Side-chain swaps in a minibinder against a NERD domain-containing protein

The target is a NERD domain-containing protein from Brevundimonas.

Target sequence: MKKTSASLTRRDEILIRVAMDHEDIEIAGLAGEFAASCVFDQAGVGWIDLGQRPDHHSTFLKSLTAHRPDYLVFYGGGSILIDVKTYRPRQQGSEGHLFGITSVDRNDLKATQNASGIPVALLFWNRLAYGRFEYRICLLDDLLVPHTDDKGTEWLCRDFSAEELTTTRLAAS

Starting binder sequence: MDSLFRFALEVLRRMIEFFKEIGNDKLLKKAAELYARIMKIMRKGGRIDDDEQEELEKLLKEYGEAKKEYKKKKKKKK

Folding the sequences together gives this model.
């Protein structure tokens, strides 16, 4: 199995690992976005950083309460919007197979998918032992497993234990 | 501009905002100087080399420690 770390220098990997493990979840999110761009570069796909400023939405998207994904990615004559998640995913058992987003986030991204006509996918970073990390990709519409956390927050998830691990990477690689 | 520049500058901006908020002038100066240096490298079309990355890594660790201390103070307030 190929390592899911992007085409990073050793120094880039160290910096990303420190940032992804950071207590400030916004730092971890920025690290995940940087690492995702490296994955896209390694896969040889084109990408555009959509630039997320918290209060920069078009008037139209604001009216729909839509969420702007992190990237527009081009491959094989098609395109896909990718939102990157690096905060703690939902895990079950020792292998940590359940990844998802809150129902609110899912609905907001669904609004963007509907308005744009471009499919949305999630890229989930998963931290492994000894400072290693890997990623999983899932179409928004495949987040079908409901999960309620200990605070009562509703999530929609994908259980990757039902799929071969070798198929969780971006198709363009 | 490659994605490392965006990552470094956004991380530094966030750290600078926090160090200003808590009044840590020493860490604020370090973060602001690194930010300015990275901006200069970017404008000249250079690369963020190992030295800048090591400084950023060290500063991120110091930021993490400062954030933990700030959270402890908030818990002990009441």
């Amino acid at each position: 199995m190929k390592k899911t770390s992007a085409s990073l220098t050793r120094r880039d990997e160290i910096l990303i690992r420190v940032a992804m493990d950071h207590e400030d979840i916004e730092i971890a999110g920025l690290a995940g976005e940087f690492a995702a761009s490296c994955v896209f570069d390694q896969a040889g796909v084109g990408w555009i950083d959509l630039g997320q400023r918290p209060d920069h939405h078009s008037t139209f998207l604001k009216s729909l309460t839509a969420h702007r994904p992190d990237y527009l990615v081009f491959y094989g004559g098609g395109s896909i919007l990718i939102d990157v998640k690096t905060y703690r995913p939902r895990q079950q058992g020792s292998e940590g197979h359940l990844f998802g987003i809150t129902s609110v986030d899912r609905n907001d991204l669904k609004a963007t998918q509907n308005a744009s006509g471009i499919p949305v996918a999630l890229l989930f970073w998963n931290r492994l032992a000894y400072g290693r990390f890997e990623y999983r990709i899932c179409l928004l519409d495949d987040l079908l497993v409901p999960h309620t956390d200990d605070k009562g927050t509703e999530w929609l998830c994908r259980d990757f234990s039902a799929e071969e691990l070798t198929t969780t990477r971006l198709a363009a690689s | 501009m490659d994605s490392l520049f965006r990552f470094a500058l956004e991380v530094l901006r966030r750290m600078i905002e926090f160090f200003k908020e808590i009044g840590n002038d020493k860490l604020l100066k370090k973060a602001a100087e690194l930010y300015a240096r990275i901006m200069k490298i970017m404008r000249k079309g250079g690369r963020i080399d190992d030295d800048e990355q090591e400084e950023l890594e060290k500063l991120l660790k110091e930021y993490g420690e400062a954030k933990k201390e700030y959270k402890k103070k908030k818990k002990k307030k009441k």

All structures and effects described here come from computation, not from experiment.

Design 1. With Arg14His and Lys71Leu in the binder, predicted affinity is lower. Arg14, in the first helix, forms a salt bridge with target Asp24, while His14 only rests against target Glu26 and Ile27. Lys71, in the third helix, pairs with target Glu23, while Leu71 finds no steady partner. Both swaps take positive charge away from an acidic loop, a likely cause, though their shares cannot be separated here. The starting binder remains the working design.

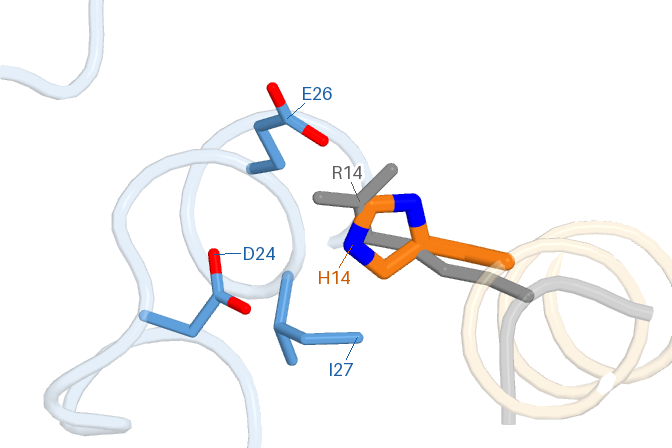
Arg14His near target Asp24, Glu26 and Ile27, with the old side chain in gray, the new one in orange and target residues in blue. Throughout, dashed lines are the polar contacts of just the one model drawn; only those that persist from model to model count as bonds in the text.

Design 2. Arg14His alone also comes out behind in the prediction. This time the histidine hydrogen-bonds to target Asp24, and the binder's Lys67 gains a salt bridge there. Histidine is shorter than arginine and mostly neutral, so it is probably a weak substitute beside this carboxylate. Arg14 stays.

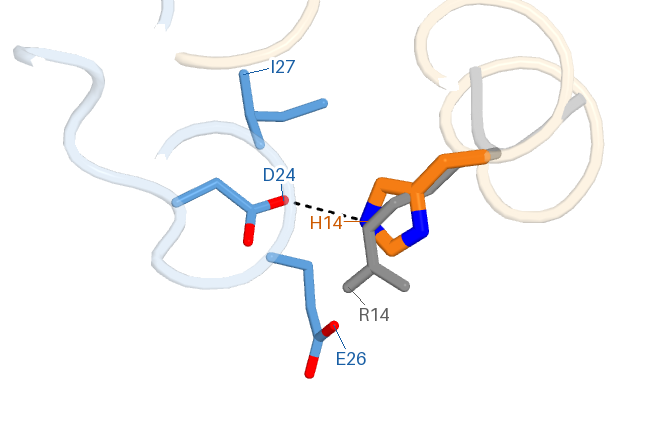
Arg14His with target Asp24, Glu26 and Ile27.

Design 3. Ala8Lys together with Glu10Arg gives a better predicted binder. Both sit in the first helix. Ala8 has no steady contact, whereas Lys8 forms a salt bridge with target Asp12 and lies against target Leu15. Arg10 keeps the contact Glu10 has with target Leu30 and adds a salt bridge to target Glu33, which the binder's Arg6 gives up. Long, positive side chains seem to suit a surface where acids border hydrophobic residues, but neither swap can be credited alone. Both enter the working design.

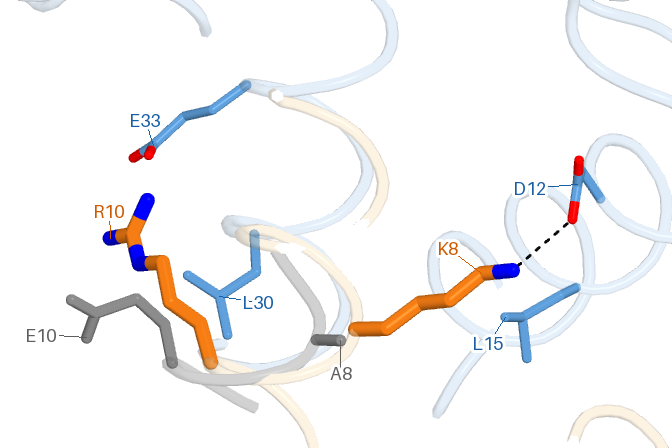
Ala8Lys and Glu10Arg with target Asp12, Leu15, Leu30 and Glu33.

Design 4. Gly64Tyr is expected to hurt. Gly64, in the third helix, only grazes target His22 and Glu23, and the tyrosine presses against both. Meanwhile the binder's Leu60 loses its backbone hydrogen bond to target His22 and its contact with target Ile27, and the binder's Phe7 comes off target Leu15. The ring may be holding the helix away from the loop. The glycine is kept.

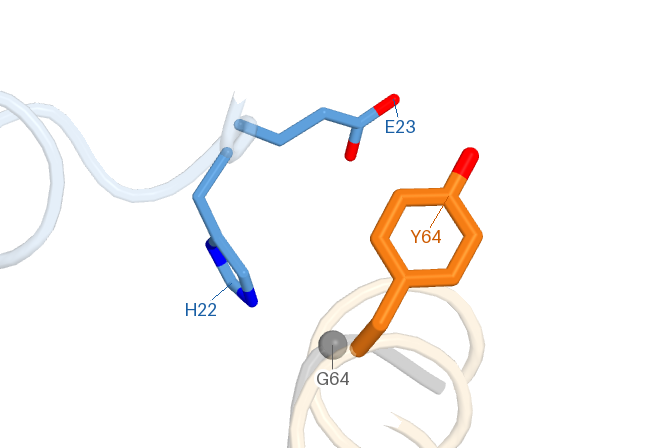
Gly64Tyr with target His22 and Glu23.

Design 5. Combine Arg14His with Gly64Lys, and predicted affinity decreases sharply. His14 again replaces the salt bridge to target Asp24 with a hydrogen bond. Lys64 touches target Glu23 without forming a salt bridge, and the binder's Val11 and Lys68 lose their contacts with target Ile27 and Glu23, respectively. The drop exceeds that for Arg14His alone on the starting binder, hinting that even a side chain of complementary charge fits poorly at 64. Neither swap is kept.

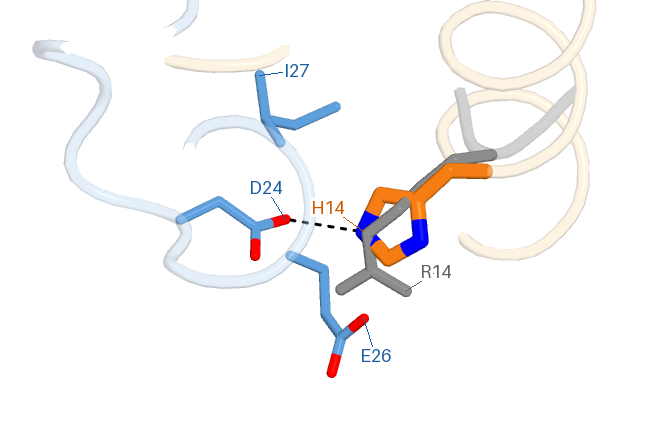
Arg14His with target Asp24, Glu26 and Ile27.

Design 6. The pair Glu57Gly and Gly64Asp comes out far behind in the prediction. Glu57, in the third helix, loses its salt bridge to target Arg11, and the glycine replacing it is a poor helix former. Asp64 meets target His22 but puts negative charge close to target Glu23, and the binder's Leu60 again loses its backbone hydrogen bond. Either swap could be responsible, though aromatic, basic and acidic residues at 64 have now all appeared in poorer designs, which suggests a lack of room. Both are dropped.

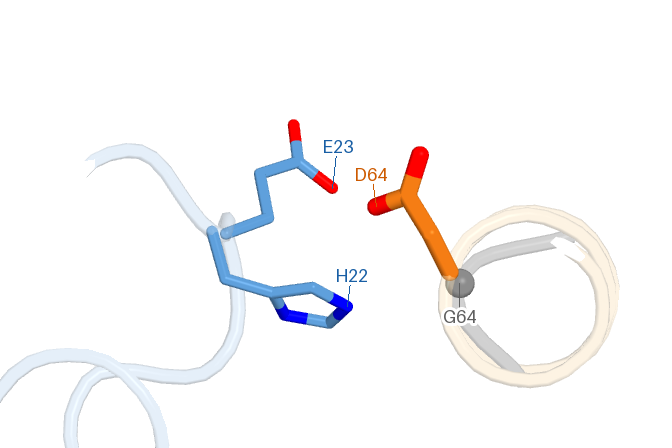
Gly64Asp with target His22 and Glu23.

Design 7. With Lys67Arg, predicted affinity increases. Lys67, in the third helix, pairs only with target Asp24, while Arg67 forms salt bridges with both Glu23 and Asp24 of that loop. The binder's Lys71 also regains its salt bridge to target Glu23. The broad guanidinium group can span neighbouring carboxylates, a plausible source of the gain. Arg67 joins the working design.

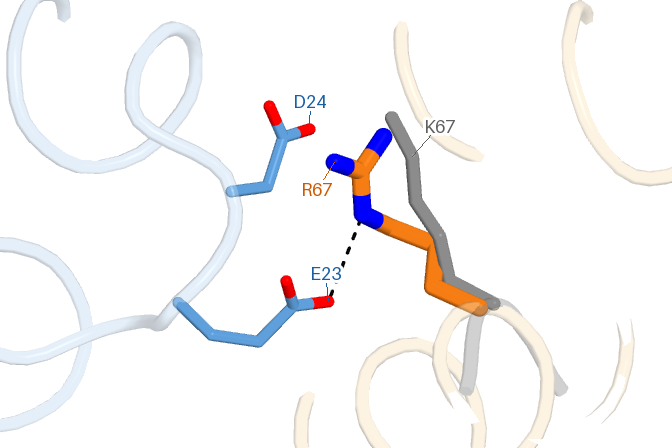
Lys67Arg with target Glu23 and Asp24.

Design 8. Ile22Ala leaves predicted affinity about the same. Neither side chain at this first-helix position makes steady contact with the target, so the interface has little to lose or gain. The working design keeps Ile22.

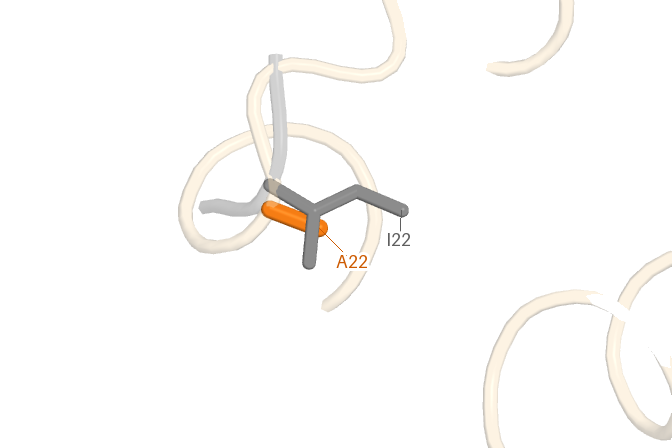
Ile22Ala, with no target residue near enough to be drawn.

Design 9. Met1Gln plus Leu56Trp makes a poorer predicted binder. At the N-terminus, Met1 has no steady contact and Gln1 just brushes target Ser5 and Ala6. In the third helix, Trp56 sits on target Leu15 as Leu56 does. The binder's Gln53 and Glu57 gain contact with that leucine, but its Lys8 loses it, and its Arg67 lets go of target Glu23. The bulky indole may be shifting the fit, although the swaps are not tested separately. Neither is carried forward.

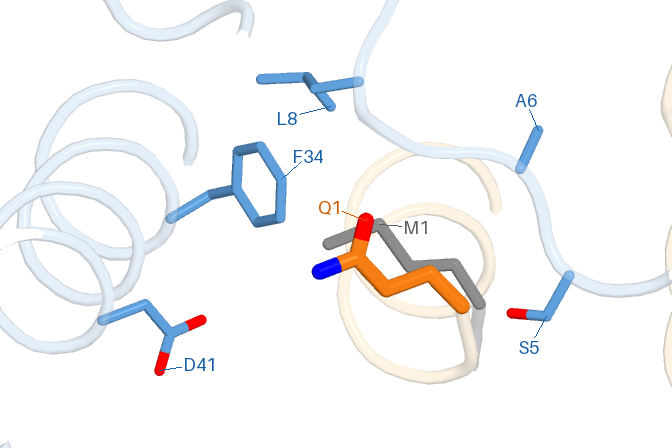
Met1Gln with target Ser5, Ala6, Leu8, Phe34 and Asp41.

Design 10. For Gln53Val with Lys68Arg, both in the third helix, predicted affinity is higher. Gln53 lies against target Arg11 and hydrogen-bonds to its backbone. Val53 gives up that bond but touches both Arg11 and Leu15 of the target, extending the hydrophobic contact. Lys68 hardly reaches target Glu23, whereas Arg68 forms a salt bridge with it, taking over from the binder's Arg67 and Lys71. Either change or both could explain the gain, and both go into the working design.

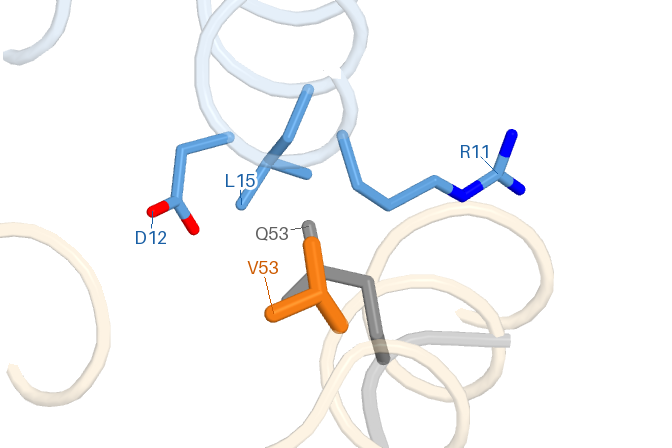
Gln53Val with target Arg11, Asp12 and Leu15.

Design 11. Asp2Glu makes no real difference to the prediction. Asp2, in the N-terminal loop, touches target Ser5, and Glu2 has no steady contact. This peripheral contact appears to matter little. Asp2 stays.

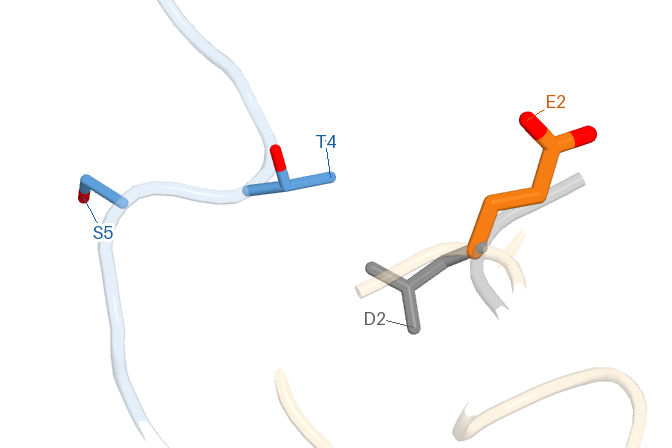
Asp2Glu with target Thr4 and Ser5.

Design 12. Glu57Met comes out roughly level in the prediction. Glu57 has a salt bridge to target Arg11 and touches target Val18, while methionine instead lies along the target's Arg11, Ile14 and Leu15. Hydrophobic contact may be making up for the lost charge pair, something the glycine in design 6 could hardly do. The working design retains Glu57.

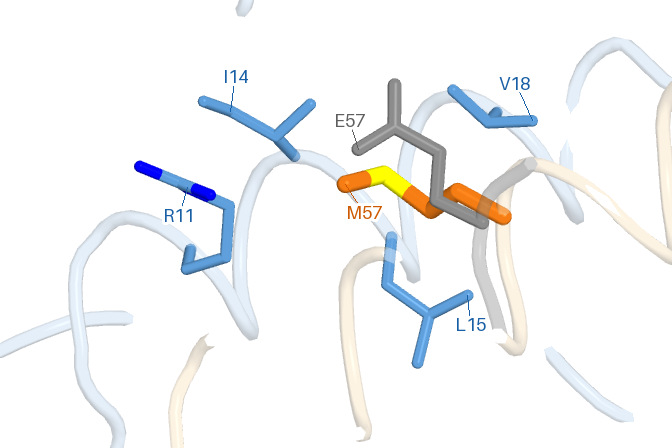
Glu57Met with target Arg11, Ile14, Leu15 and Val18.

Design 13. After Arg67Lys, predicted affinity is essentially unchanged. Both residues form a salt bridge with target Asp24, although lysine lies less closely against it. This reverses design 7 at no clear cost, probably because the binder's Arg68 now covers target Glu23 and position 67 has only one acid to serve. Arg67 is left in place.

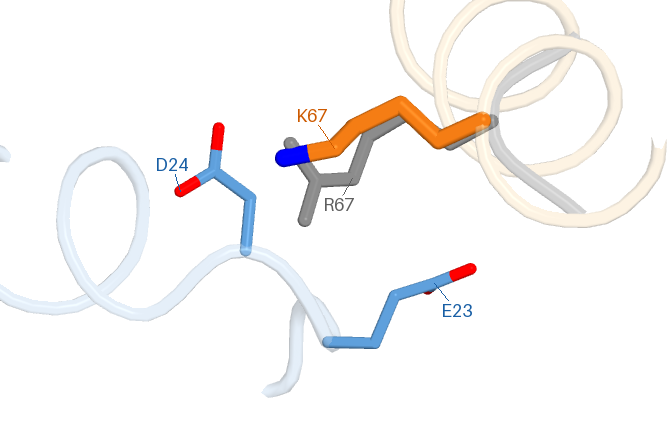
Arg67Lys with target Glu23 and Asp24.

Design 14. Leu60Lys is expected to hurt badly. Leu60, in the third helix, nestles among the target's Ala19, His22 and Ile27 and makes a backbone hydrogen bond with that histidine. The lysine variant yields no reliable bound arrangement, so its contacts are unknown. Burying a charge in this largely nonpolar site is a likely problem. Leu60 stays.

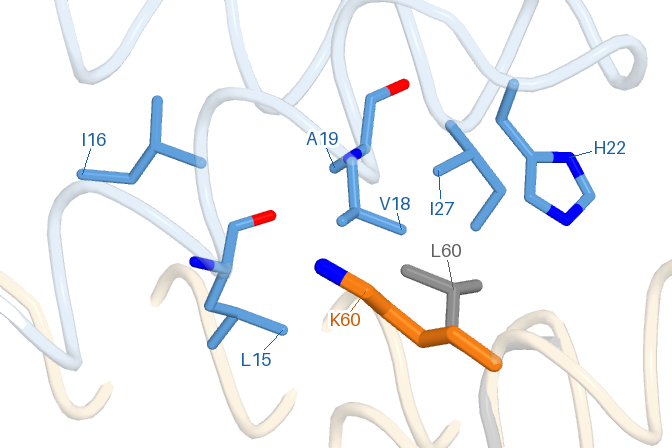
Leu60Lys laid onto the working design's pose, with target Leu15, Ala19, His22 and Ile27.

Design 15. Leu60Gln is a much poorer predicted binder as well. Glutamine preserves the backbone hydrogen bond with target His22 but loses the leucine's side-chain contacts, and the binder's Phe7 slips off target Leu15. Since a neutral polar residue also fares badly, the site seems to need a hydrophobic side chain, not merely an uncharged one. The swap is discarded.

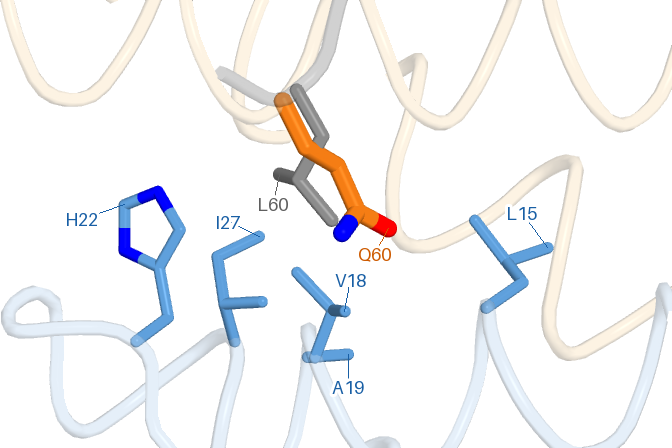
Leu60Gln with target Leu15, Val18, Ala19, His22 and Ile27.

Design 16. With Asp50Glu, predicted affinity holds about steady. Both acids at this third-helix position rest against target Arg11, and the extra methylene adds no new contact. The working design keeps Asp50.

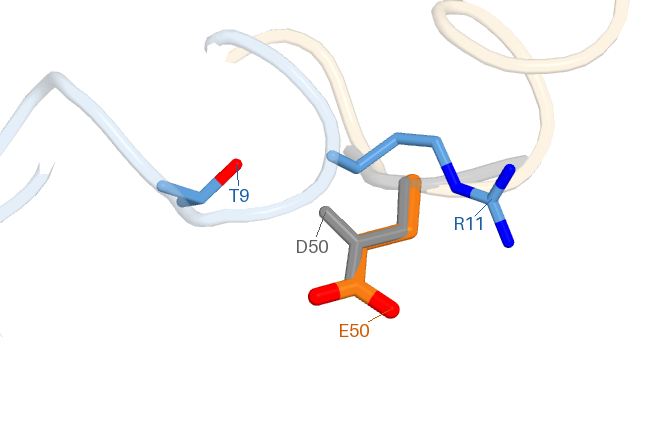
Asp50Glu with target Thr9 and Arg11.

The best design overall is design 10, which carries Ala8Lys, Glu10Arg, Gln53Val, Lys67Arg and Lys68Arg. Its predicted affinity is far higher than the starting binder's, and its interface is modelled with confidence.

Final binder sequence: MDSLFRFKLRVLRRMIEFFKEIGNDKLLKKAAELYARIMKIMRKGGRIDDDEVEELEKLLKEYGEARREYKKKKKKKK

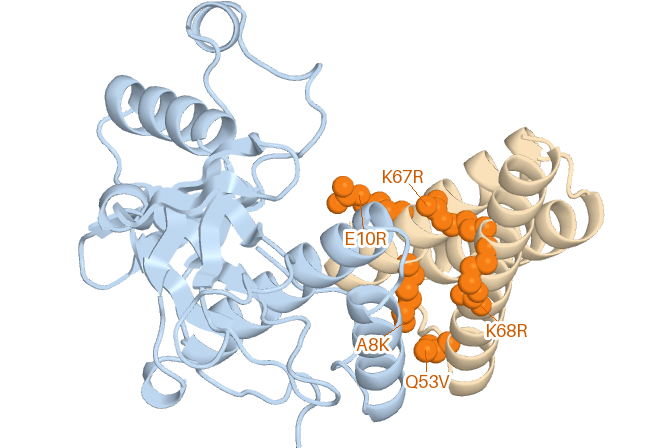
The final complex, with the target in pale blue, the binder in pale orange and side chains that differ from the start as orange spheres.

For this target, the predictions favor a hydrophobic centre with positive charges around it. The binder's Leu60 is the clearest requirement, filling the site between target Ala19, His22 and Ile27. The binder's Phe7, Val11 and Tyr63, never varied here, cover more of the surface from target Leu15 to Phe34, and its Val53 and Leu56 rest on target Leu15.

Around that centre, the predictions favor long basic side chains. Arg14 and either arginine or lysine at 67 pair with target Asp24, Arg68 with target Glu23, Lys8 with target Asp12, and Arg10 with target Glu33, though the last three are only tested alongside another swap. Near target Arg11 there is more freedom, with either acid accepted at binder position 50 and glutamate or methionine at 57.

The predictions argue against polar or charged residues at binder position 60, histidine at 14 and anything bulky in place of Gly64. Glycine at 57 and tryptophan at 56 are also suspect, on the weaker evidence of paired swaps.